Scientist: How does a nanobody grip a helical surface where charged side chains surround a few greasy ones? That is the problem posed by this site on shikimate kinase from Ignavibacteriota.

The target sequence, possibly a single domain, is: MNRNELLFLTGFMGTGKTTLGRVIANCLGWDFYDIDREIEKDSGCSVSKIVIENGEKYFRELEKTKLIELCQKKNAVISLGGGSLIDLSNRKLCKSHGLIIYLKQNCR

The starting nanobody is: EVQLVESGGGLVQAGGSLGLSCSASGLTFSTSSMGWYRQAPGKQREFVARINEEGDLFYADTVKGRFTISRDNAKNTVYLQMNSLKPEDTAVYYCSSITEYQKLYWGQGTLVTVSS

Computed backbone of the complex, before any changes:
């Protein structure tokens, strides 16, 4: 089984995972993706609006599909949405394609 | 071997309609999530529509109200009915499949050209 050399960043909002993810990708010469932004590109609106108008089940299906697409990328850092890994199948998919890095931040 | 074969592409005038189909083999169709993506020259491939194994429908904002995805599990075929076509719908349209094992497959694509 070949891995695509993927790093998945997860953690609470405000942990700096987008900023850190871009830095890591730049240092490695890898691409950077934010899953929520990729979903928003497809939908033409924010994640909040998607959930309000279509429901959370609809959003989680978009999220699962986008995660599967991103797992086909090579040499990339992927910033996950907050709750992306609650779904066990999503967690298993990420583990089979790369390394999951959980970012922890002390609240102030 | 999974194969996805698109058909139905062609030239159509703006405002017209066109139906695409995609025949799938080498997978368990009834448990697969089927979709359509498109790629215009010089642009990234973008999502168009998806119908999952439960029959739930998902559309990109740019095609809502104009395109309809459907599936026929007896024929292992997914369809995309495209109405009110615009020149910006011109692209190569790709069929996609996500199997129950979370494997993503692509067809070779069918060209749709919408002229004004």
């Amino acid at each position: 089984m070949n891995r695509n050399e993927l790093l998945f960043l997860t953690g609470f909002m405000g942990t700096g995972k987008t900023t850190l993810g871009r830095v890591i990708a730049n240092c490695l010469g890898w691409d950077f993706y934010d899953i929520d932004r990729e979903i928003e590109k497809d939908s033409g609106c924010s994640v909040s609006k998607i959930v309000i108008e279509n429901g959370e089940k609809y959003f989680r299906e978009l999220e699962k599909t986008k995660l599967i697409e991103l797992c086909q990328k090579k040499n990339a850092v992927i910033s996950l949405g907050g709750g992306s890994l609650i779904d066990l199948s999503n967690r298993k998919l990420c583990k089979s394609h790369g390394l999951i890095i959980y970012l922890k931040q002390n609240c102030r | 071997e999974v194969q996805l074969v698109e058909s139905g592409g062609g030239l159509v005038q703006a405002g017209g309609s066109l139906g695409l189909s995609c025949s799938a083999s080498g997978l368990t169709f009834s448990t697969s999530s089927m979709g359509w993506y498109r790629q215009a020259p010089g642009k990234q491939r973008e999502f168009v529509a998806r119908i999952n194994e439960e029959g739930d429908l998902f559309y990109a904002d740019t095609v809502k109200g104009r395109f309809t995805i459907s599936r026929d599990n007896a024929k292992n075929t997914v369809y995309l009915q495209m109405n009110s076509l615009k020149p910006e719908d011109t692209a190569v349209y790709y069929c996609s499949s996500i199997t129950e094992y979370q494997k993503l497959y692509w067809g070779q694509g069918t060209l749709v050209t919408v002229s004004s």

Numbering runs sequentially along each chain, with no antibody scheme. What holds the two together?

Colleague: Every structure and binding outcome here is computed, not measured. In the binder's CDR2, F58 rests against target Y58, E61 and L62, R50 lies on target T65, and D56 forms a salt bridge with target K57. In CDR3, I98 meets target T65 and I68, Q102 meets I68, and L104 meets E69 and Q72. From the framework, Y37 and W106 hydrogen-bond to target E69 and Q72 respectively, and F47 touches target D42. Each design edits the binder and is compared with the baseline, the best design so far.

Scientist: Does E100K+Q102Y improve binding over the starting baseline?

Colleague: No, predicted binding declines sharply. In CDR3, E100 has no lasting target contact, while Q102 sits against target I68. With a reversed charge at one position and an aromatic ring at the other, the nanobody has no reliable placement. This design alone cannot tell us which edit is responsible.

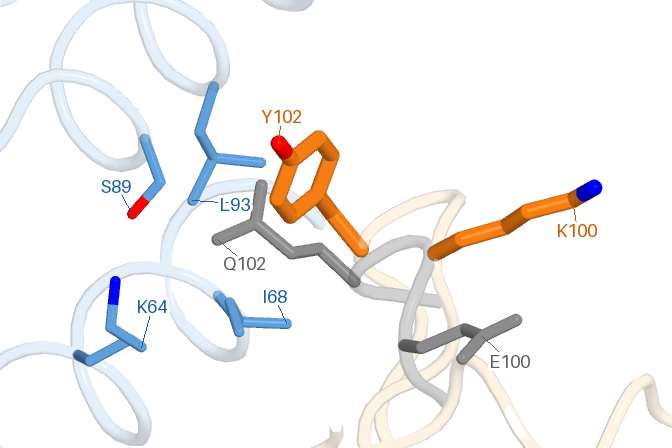
Binder edits E100K+Q102Y near target K64, I68, S89 and L93, with old side chains gray, new ones orange and target residues blue. In every panel, a dashed line is a polar contact in that particular model; the discussion ignores those that don't recur across predictions.

Scientist: Is Y101E expected to enhance or reduce affinity?

Colleague: It is expected to enhance it, so Y101E enters the baseline. Neither the tyrosine nor the glutamate at this CDR3 position keeps a steady hold on the target, and the contacts leave the gain unexplained. An effect on the loop's shape or overall charge is possible.

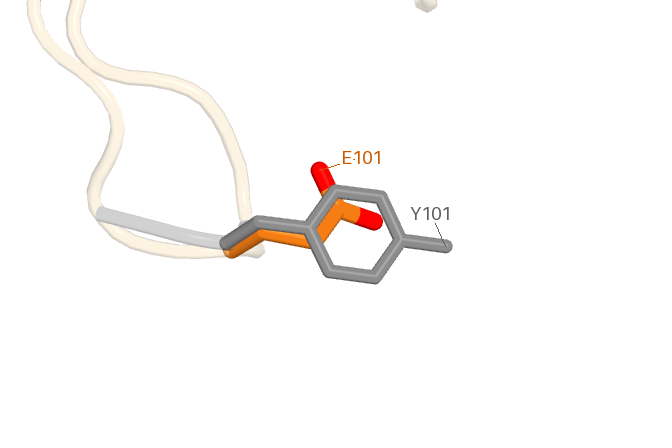
Binder edit Y101E, with no target residue close enough to draw.

Scientist: What does F58L do to the strength of the complex?

Colleague: It weakens the modelled complex greatly. The CDR2 phenylalanine spreads across target Y58, E61 and L62, whereas leucine rests on target K57 instead. Both are hydrophobic, so I infer that this patch needs the breadth and flat face of a ring. We keep F58.

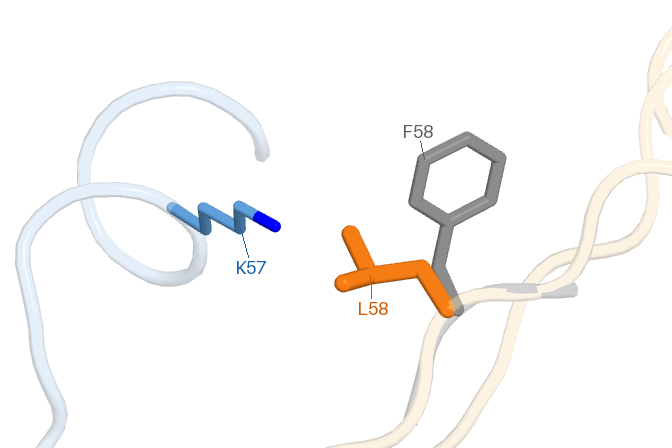
Binder edit F58L beside target K57, with the old binder laid onto the new pose.

Scientist: Does the L104Y version bind better than the baseline?

Colleague: No, it is predicted to bind far worse. In the baseline, this CDR3 leucine nestles against target I68, E69 and Q72. With tyrosine, no dependable pose emerges, so there are no new contacts to inspect. A long, rigid ring tipped with a hydroxyl may fit poorly where a compact side chain sits.

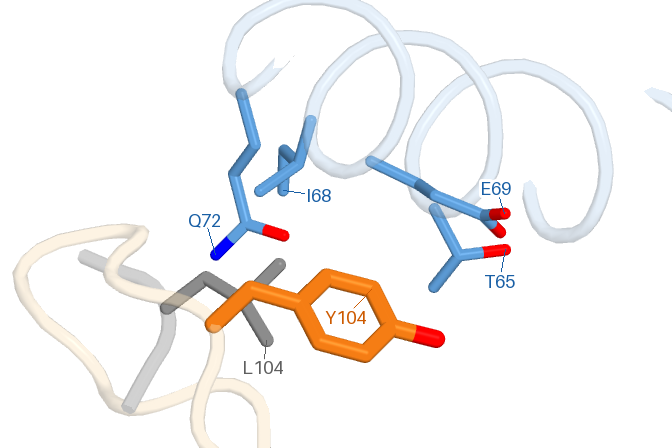
Binder edit L104Y near target T65, I68, E69 and Q72.

Scientist: Which way is I98L expected to move affinity?

Colleague: Steeply down. Isoleucine in this CDR3 position covers target T65 and I68, but leucine lies against target K64, and the whole pose shifts. Binder Y37 trades its hydrogen bond to target E69 for one to the T65 backbone and leans on I68, while binder Q44 bonds to target K73. Binder F47 leaves target D42, and binder R50 leaves T65.

Isoleucine and leucine are isomers, so shape is the likely issue. Branching next to the backbone may help seat the loop, and the new hydrogen bonds apparently cannot compensate.

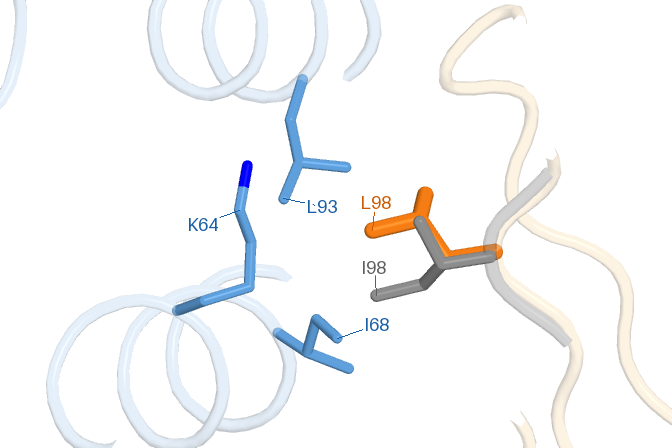
Binder edit I98L near target K64, I68 and L93, with the old binder laid onto the new pose.

Scientist: How does E54Y+Q102E affect the complex?

Colleague: Its predicted strength hardly changes, and the baseline stands. In CDR2, binder E54 only grazes target K57, and tyrosine makes no lasting contact. In CDR3, E102 still meets target I68 as glutamine does, and adds packing and a salt bridge with K64 and a hydrogen bond to S89. The cost of stripping water from a charge may offset those bonds, or the two edits may cancel.

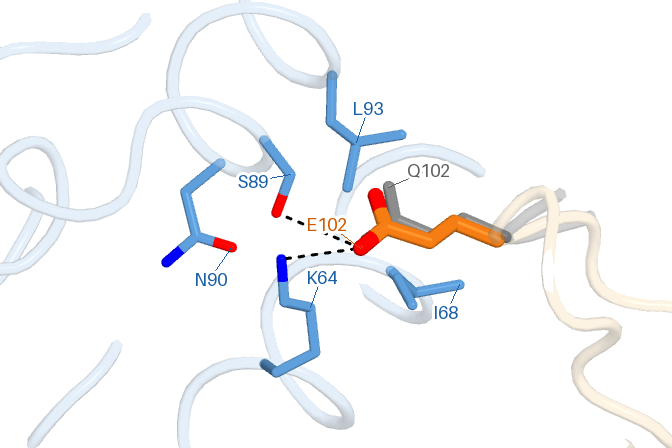
Binder edit Q102E among target K64, I68, S89, N90 and L93.

Scientist: Is binding any better with L104F?

Colleague: No, predicted binding declines, though less than with tyrosine. Phenylalanine touches target I68, E69 and Q72 just as leucine does, so the list of partners doesn't explain the loss. Taken together, the two aromatics suggest that a ring fits less well here, and that a hydroxyl adds to the difficulty.

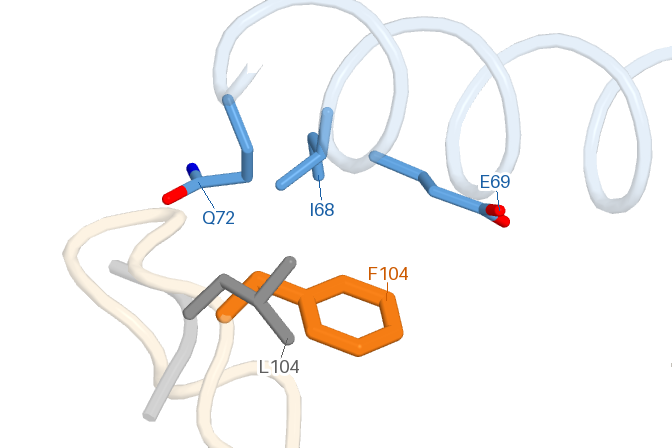
Binder edit L104F against target I68, E69 and Q72.

Scientist: Should we expect Q102P to enhance affinity or reduce it?

Colleague: We should expect a large reduction. Glutamine reaches target I68, while the proline design cannot be placed with confidence. Proline shortens the side chain's reach, removes a backbone hydrogen-bond donor and restricts the backbone, any of which could upset CDR3.

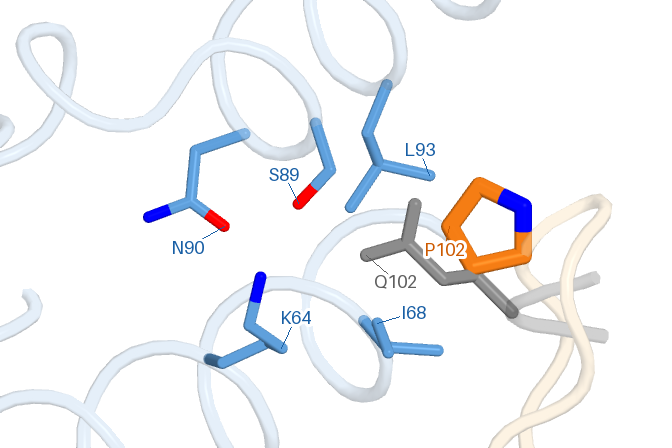
Binder edit Q102P near target K64, I68, S89, N90 and L93.

Scientist: What happens to the complex with M34F+Q102L?

Colleague: It is predicted to weaken badly. M34, in CDR1, has no steady target contact, and Q102 rests on target I68. The edited nanobody finds no convincing pose. Leucine might seem a natural partner for I68, but it lacks a polar tip for nearby target K64 and S89. Phenylalanine could also crowd the nanobody's core, where position 34 usually points. We can't separate the two effects.

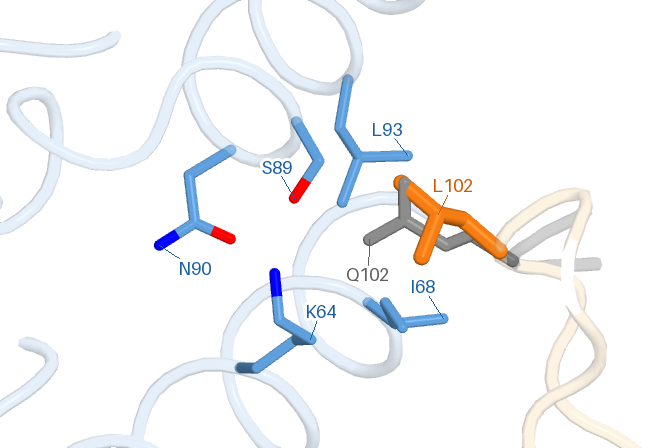
Binder edit Q102L near target K64, I68, S89, N90 and L93.

Scientist: Does I98P improve on the baseline?

Colleague: No, computed binding falls a long way. Isoleucine's fit against target T65 and I68 gives way to an uncertain pose. Proline offers less hydrophobic reach and may distort the base of CDR3. As with leucine, being nonpolar seems insufficient.

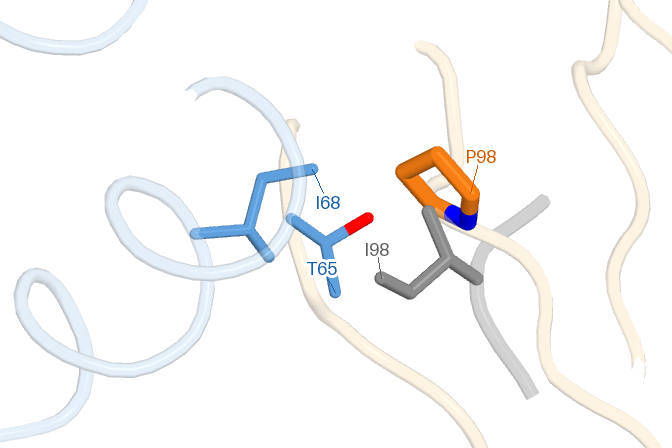
Binder edit I98P near target T65 and I68.

Scientist: Is R50Y+I98F expected to raise or lower affinity?

Colleague: It is expected to lower it severely. R50 in CDR2 and I98 in CDR3 both lie on target T65, with I98 also touching I68. With rings at both positions, no trustworthy pose remains. They may crowd that stretch of helix, and the arginine's charge is gone too, but neither edit can be singled out.

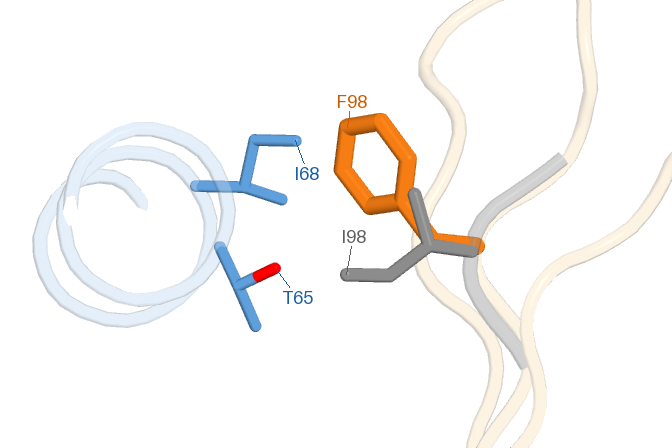
Binder edit I98F near target T65 and I68, with the variant laid onto the earlier design's pose.

Scientist: What does E54D do to the strength of the complex?

Colleague: Nothing notable in the prediction, so we keep the baseline. Binder E54 just brushes target K57, and the shorter aspartate has no steady contact. Along with the tyrosine design, this suggests that the position contributes little.

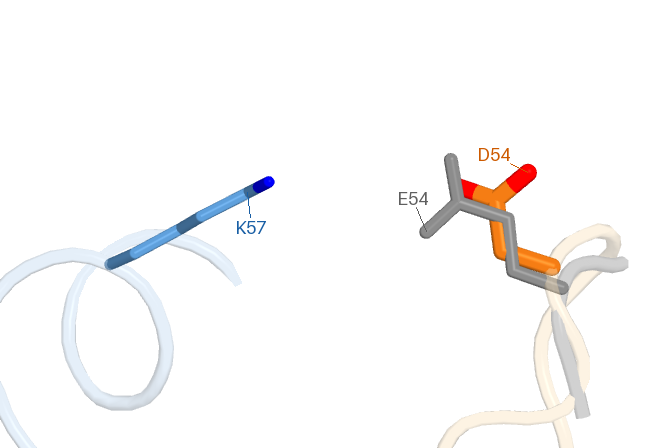
Binder edit E54D near target K57.

Scientist: Does N52S give improved binding?

Colleague: No, predicted binding declines. This CDR2 asparagine makes only glancing contact with target E61, and serine loses even that. So faint a contact is an incomplete explanation. The amide may also support the loop, or offer the glutamate a hydrogen bond that serine is too short to make.

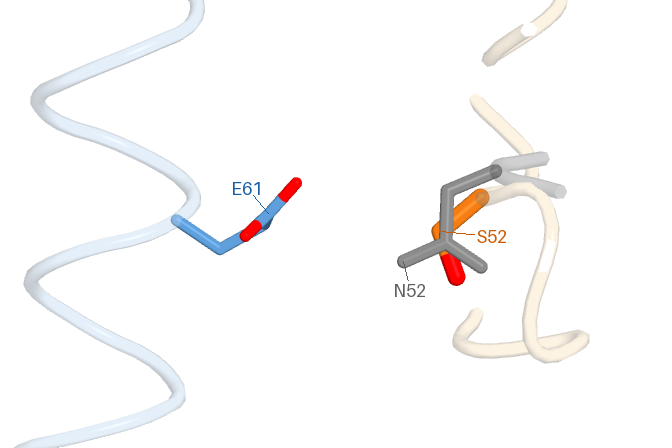
Binder edit N52S near target E61.

Scientist: Is Q102Y on its own expected to enhance or reduce affinity?

Colleague: It is expected to reduce it heavily. Glutamine's contact with target I68 again gives way to an unresolved pose. Tyrosine is therefore enough to do the damage on this baseline, and could account for the E100K+Q102Y result. Only glutamine and glutamate have preserved a pose here, which suggests a need for a slender, flexible side chain with a polar end.

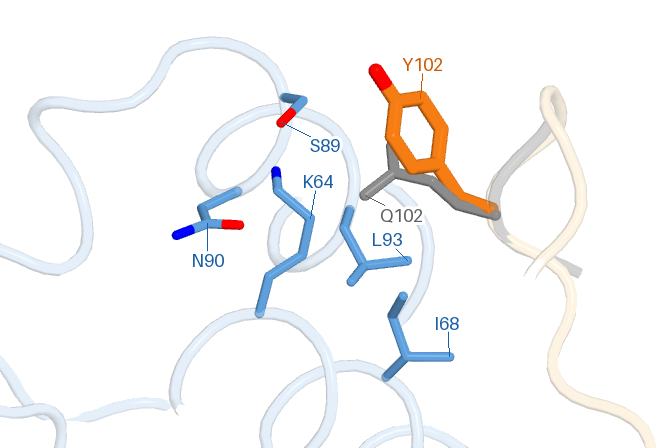
Binder edit Q102Y near target K64, I68, S89, N90 and L93.

Scientist: How does the complex respond to L104R?

Colleague: It becomes much weaker in the prediction. Arginine might in principle pair with target E69, but leucine's packing on target I68, E69 and Q72 is replaced by no credible pose at all. All three replacements are larger than leucine, so a compact hydrophobic fit probably matters more than a potential charge pair.

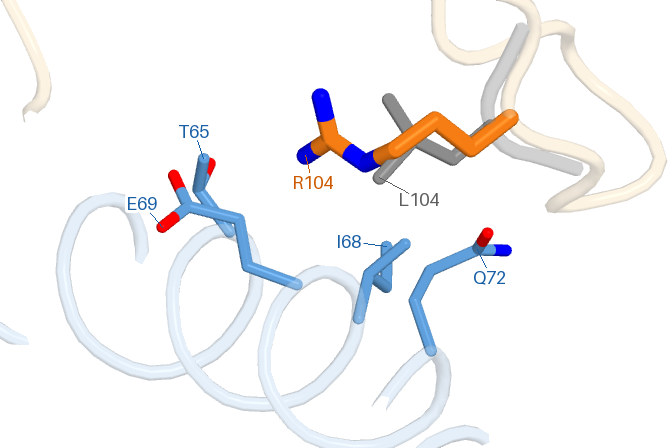
Binder edit L104R near target T65, I68, E69 and Q72, with the variant laid onto the earlier design's pose.

Scientist: Does the R50P version bind better?

Colleague: No, modelled binding drops drastically. Arginine lays its long side chain on target T65, and with proline the binder's position is undetermined. Proline lacks that reach and could also disrupt the strand leading into CDR2, so this doesn't establish that the positive charge is essential.

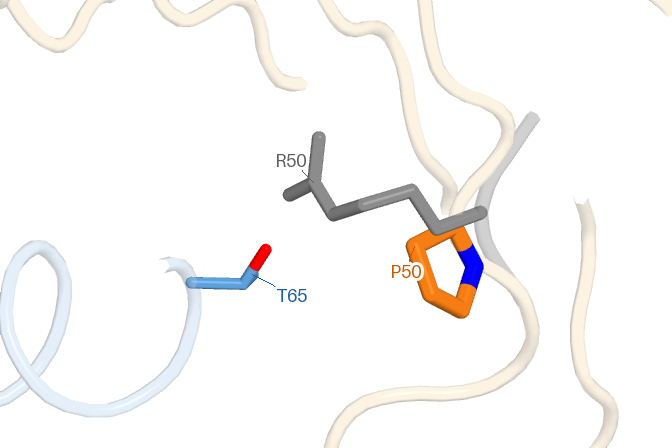
Binder edit R50P near target T65, with the variant laid onto the earlier design's pose.

Scientist: What is the expected effect of S32D+E53D on affinity?

Colleague: It is expected to be enhancing, and both edits join Y101E in the baseline. Binder position 32 in CDR1 and position 53 in CDR2 lack steady target contacts both before and after. The pair adds a negative charge and shortens an acidic side chain, but the contacts don't explain the gain, and neither edit can take the credit alone.

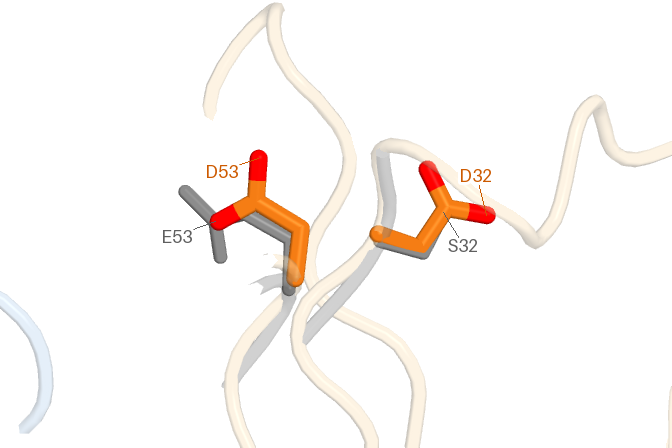
Binder edits S32D+E53D, with no target residue near enough to show.

Scientist: And what does M34N do to the strength of the complex?

Colleague: It strengthens the predicted complex and is carried forward. Neither methionine nor asparagine at this CDR1 position holds the target, yet the pose shifts. Framework R45 gains salt bridges with target D42 and E69, while also coming near the like charge of target K66. Binder Y37 loses its hydrogen bond and packing with E69, and binder F47 stops packing on D42. A smaller, polar residue may alter the nanobody's interior enough to reseat it, though that is an inference.

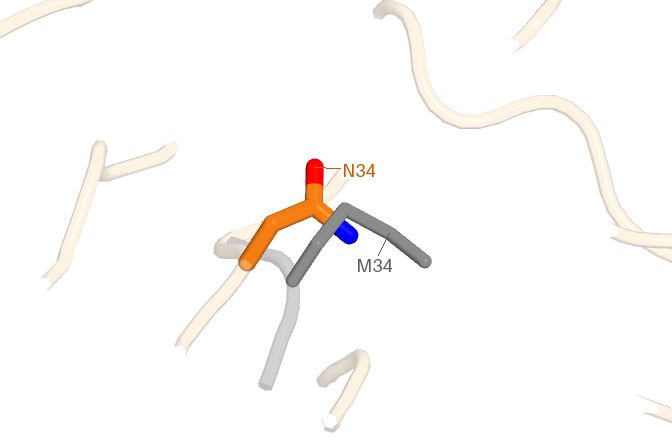
Binder edit M34N, with no target residue within drawing range.

Scientist: Which design is best overall?

Colleague: The one carrying S32D+M34N+E53D+Y101E. It is predicted to bind far better than the start, with a confidently modelled interface, although none of the edited residues makes a steady target contact.

Its sequence is: EVQLVESGGGLVQAGGSLGLSCSASGLTFSTDSNGWYRQAPGKQREFVARINDEGDLFYADTVKGRFTISRDNAKNTVYLQMNSLKPEDTAVYYCSSITEEQKLYWGQGTLVTVSS

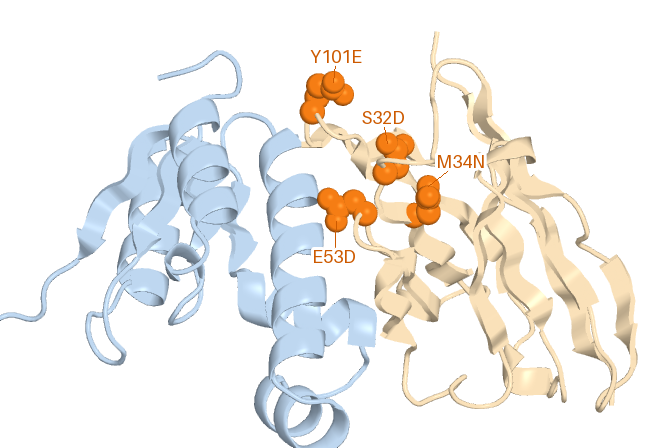
The whole final complex, with the target pale blue, the binder pale orange and side chains that differ from the start as orange spheres.

Scientist: So what does this target want from a binder?

Colleague: The predictions favor close-fitting hydrophobic side chains along its helices, bordered by polar partners. They favor an aromatic ring at binder 58, finally seated on target K57, Y58 and E61, with binder F47 covering target Y58 and L62. Binder 98 suits isoleucine against target T65 and I68, and binder 104 suits leucine on target E69, its backbone bonding to Q72. Binder 102 suits a slim polar residue such as glutamine beside target I68 and L93.

Around these, the best model has binder R50 on target E61 and T65, and binder N52 hydrogen-bonded to E61. Binder D56 pairs with target K57, and binder R45 with target D42 and E69, though those salt bridges are untested by direct edits.

The predictions argue against proline at binder 50, 98 or 102, tyrosine at 102, rings or arginine at 104, leucine at 58 or 98, and serine at 52. They favor preserving the contact residues and exploring small polar or acidic residues at loop positions that don't touch the target.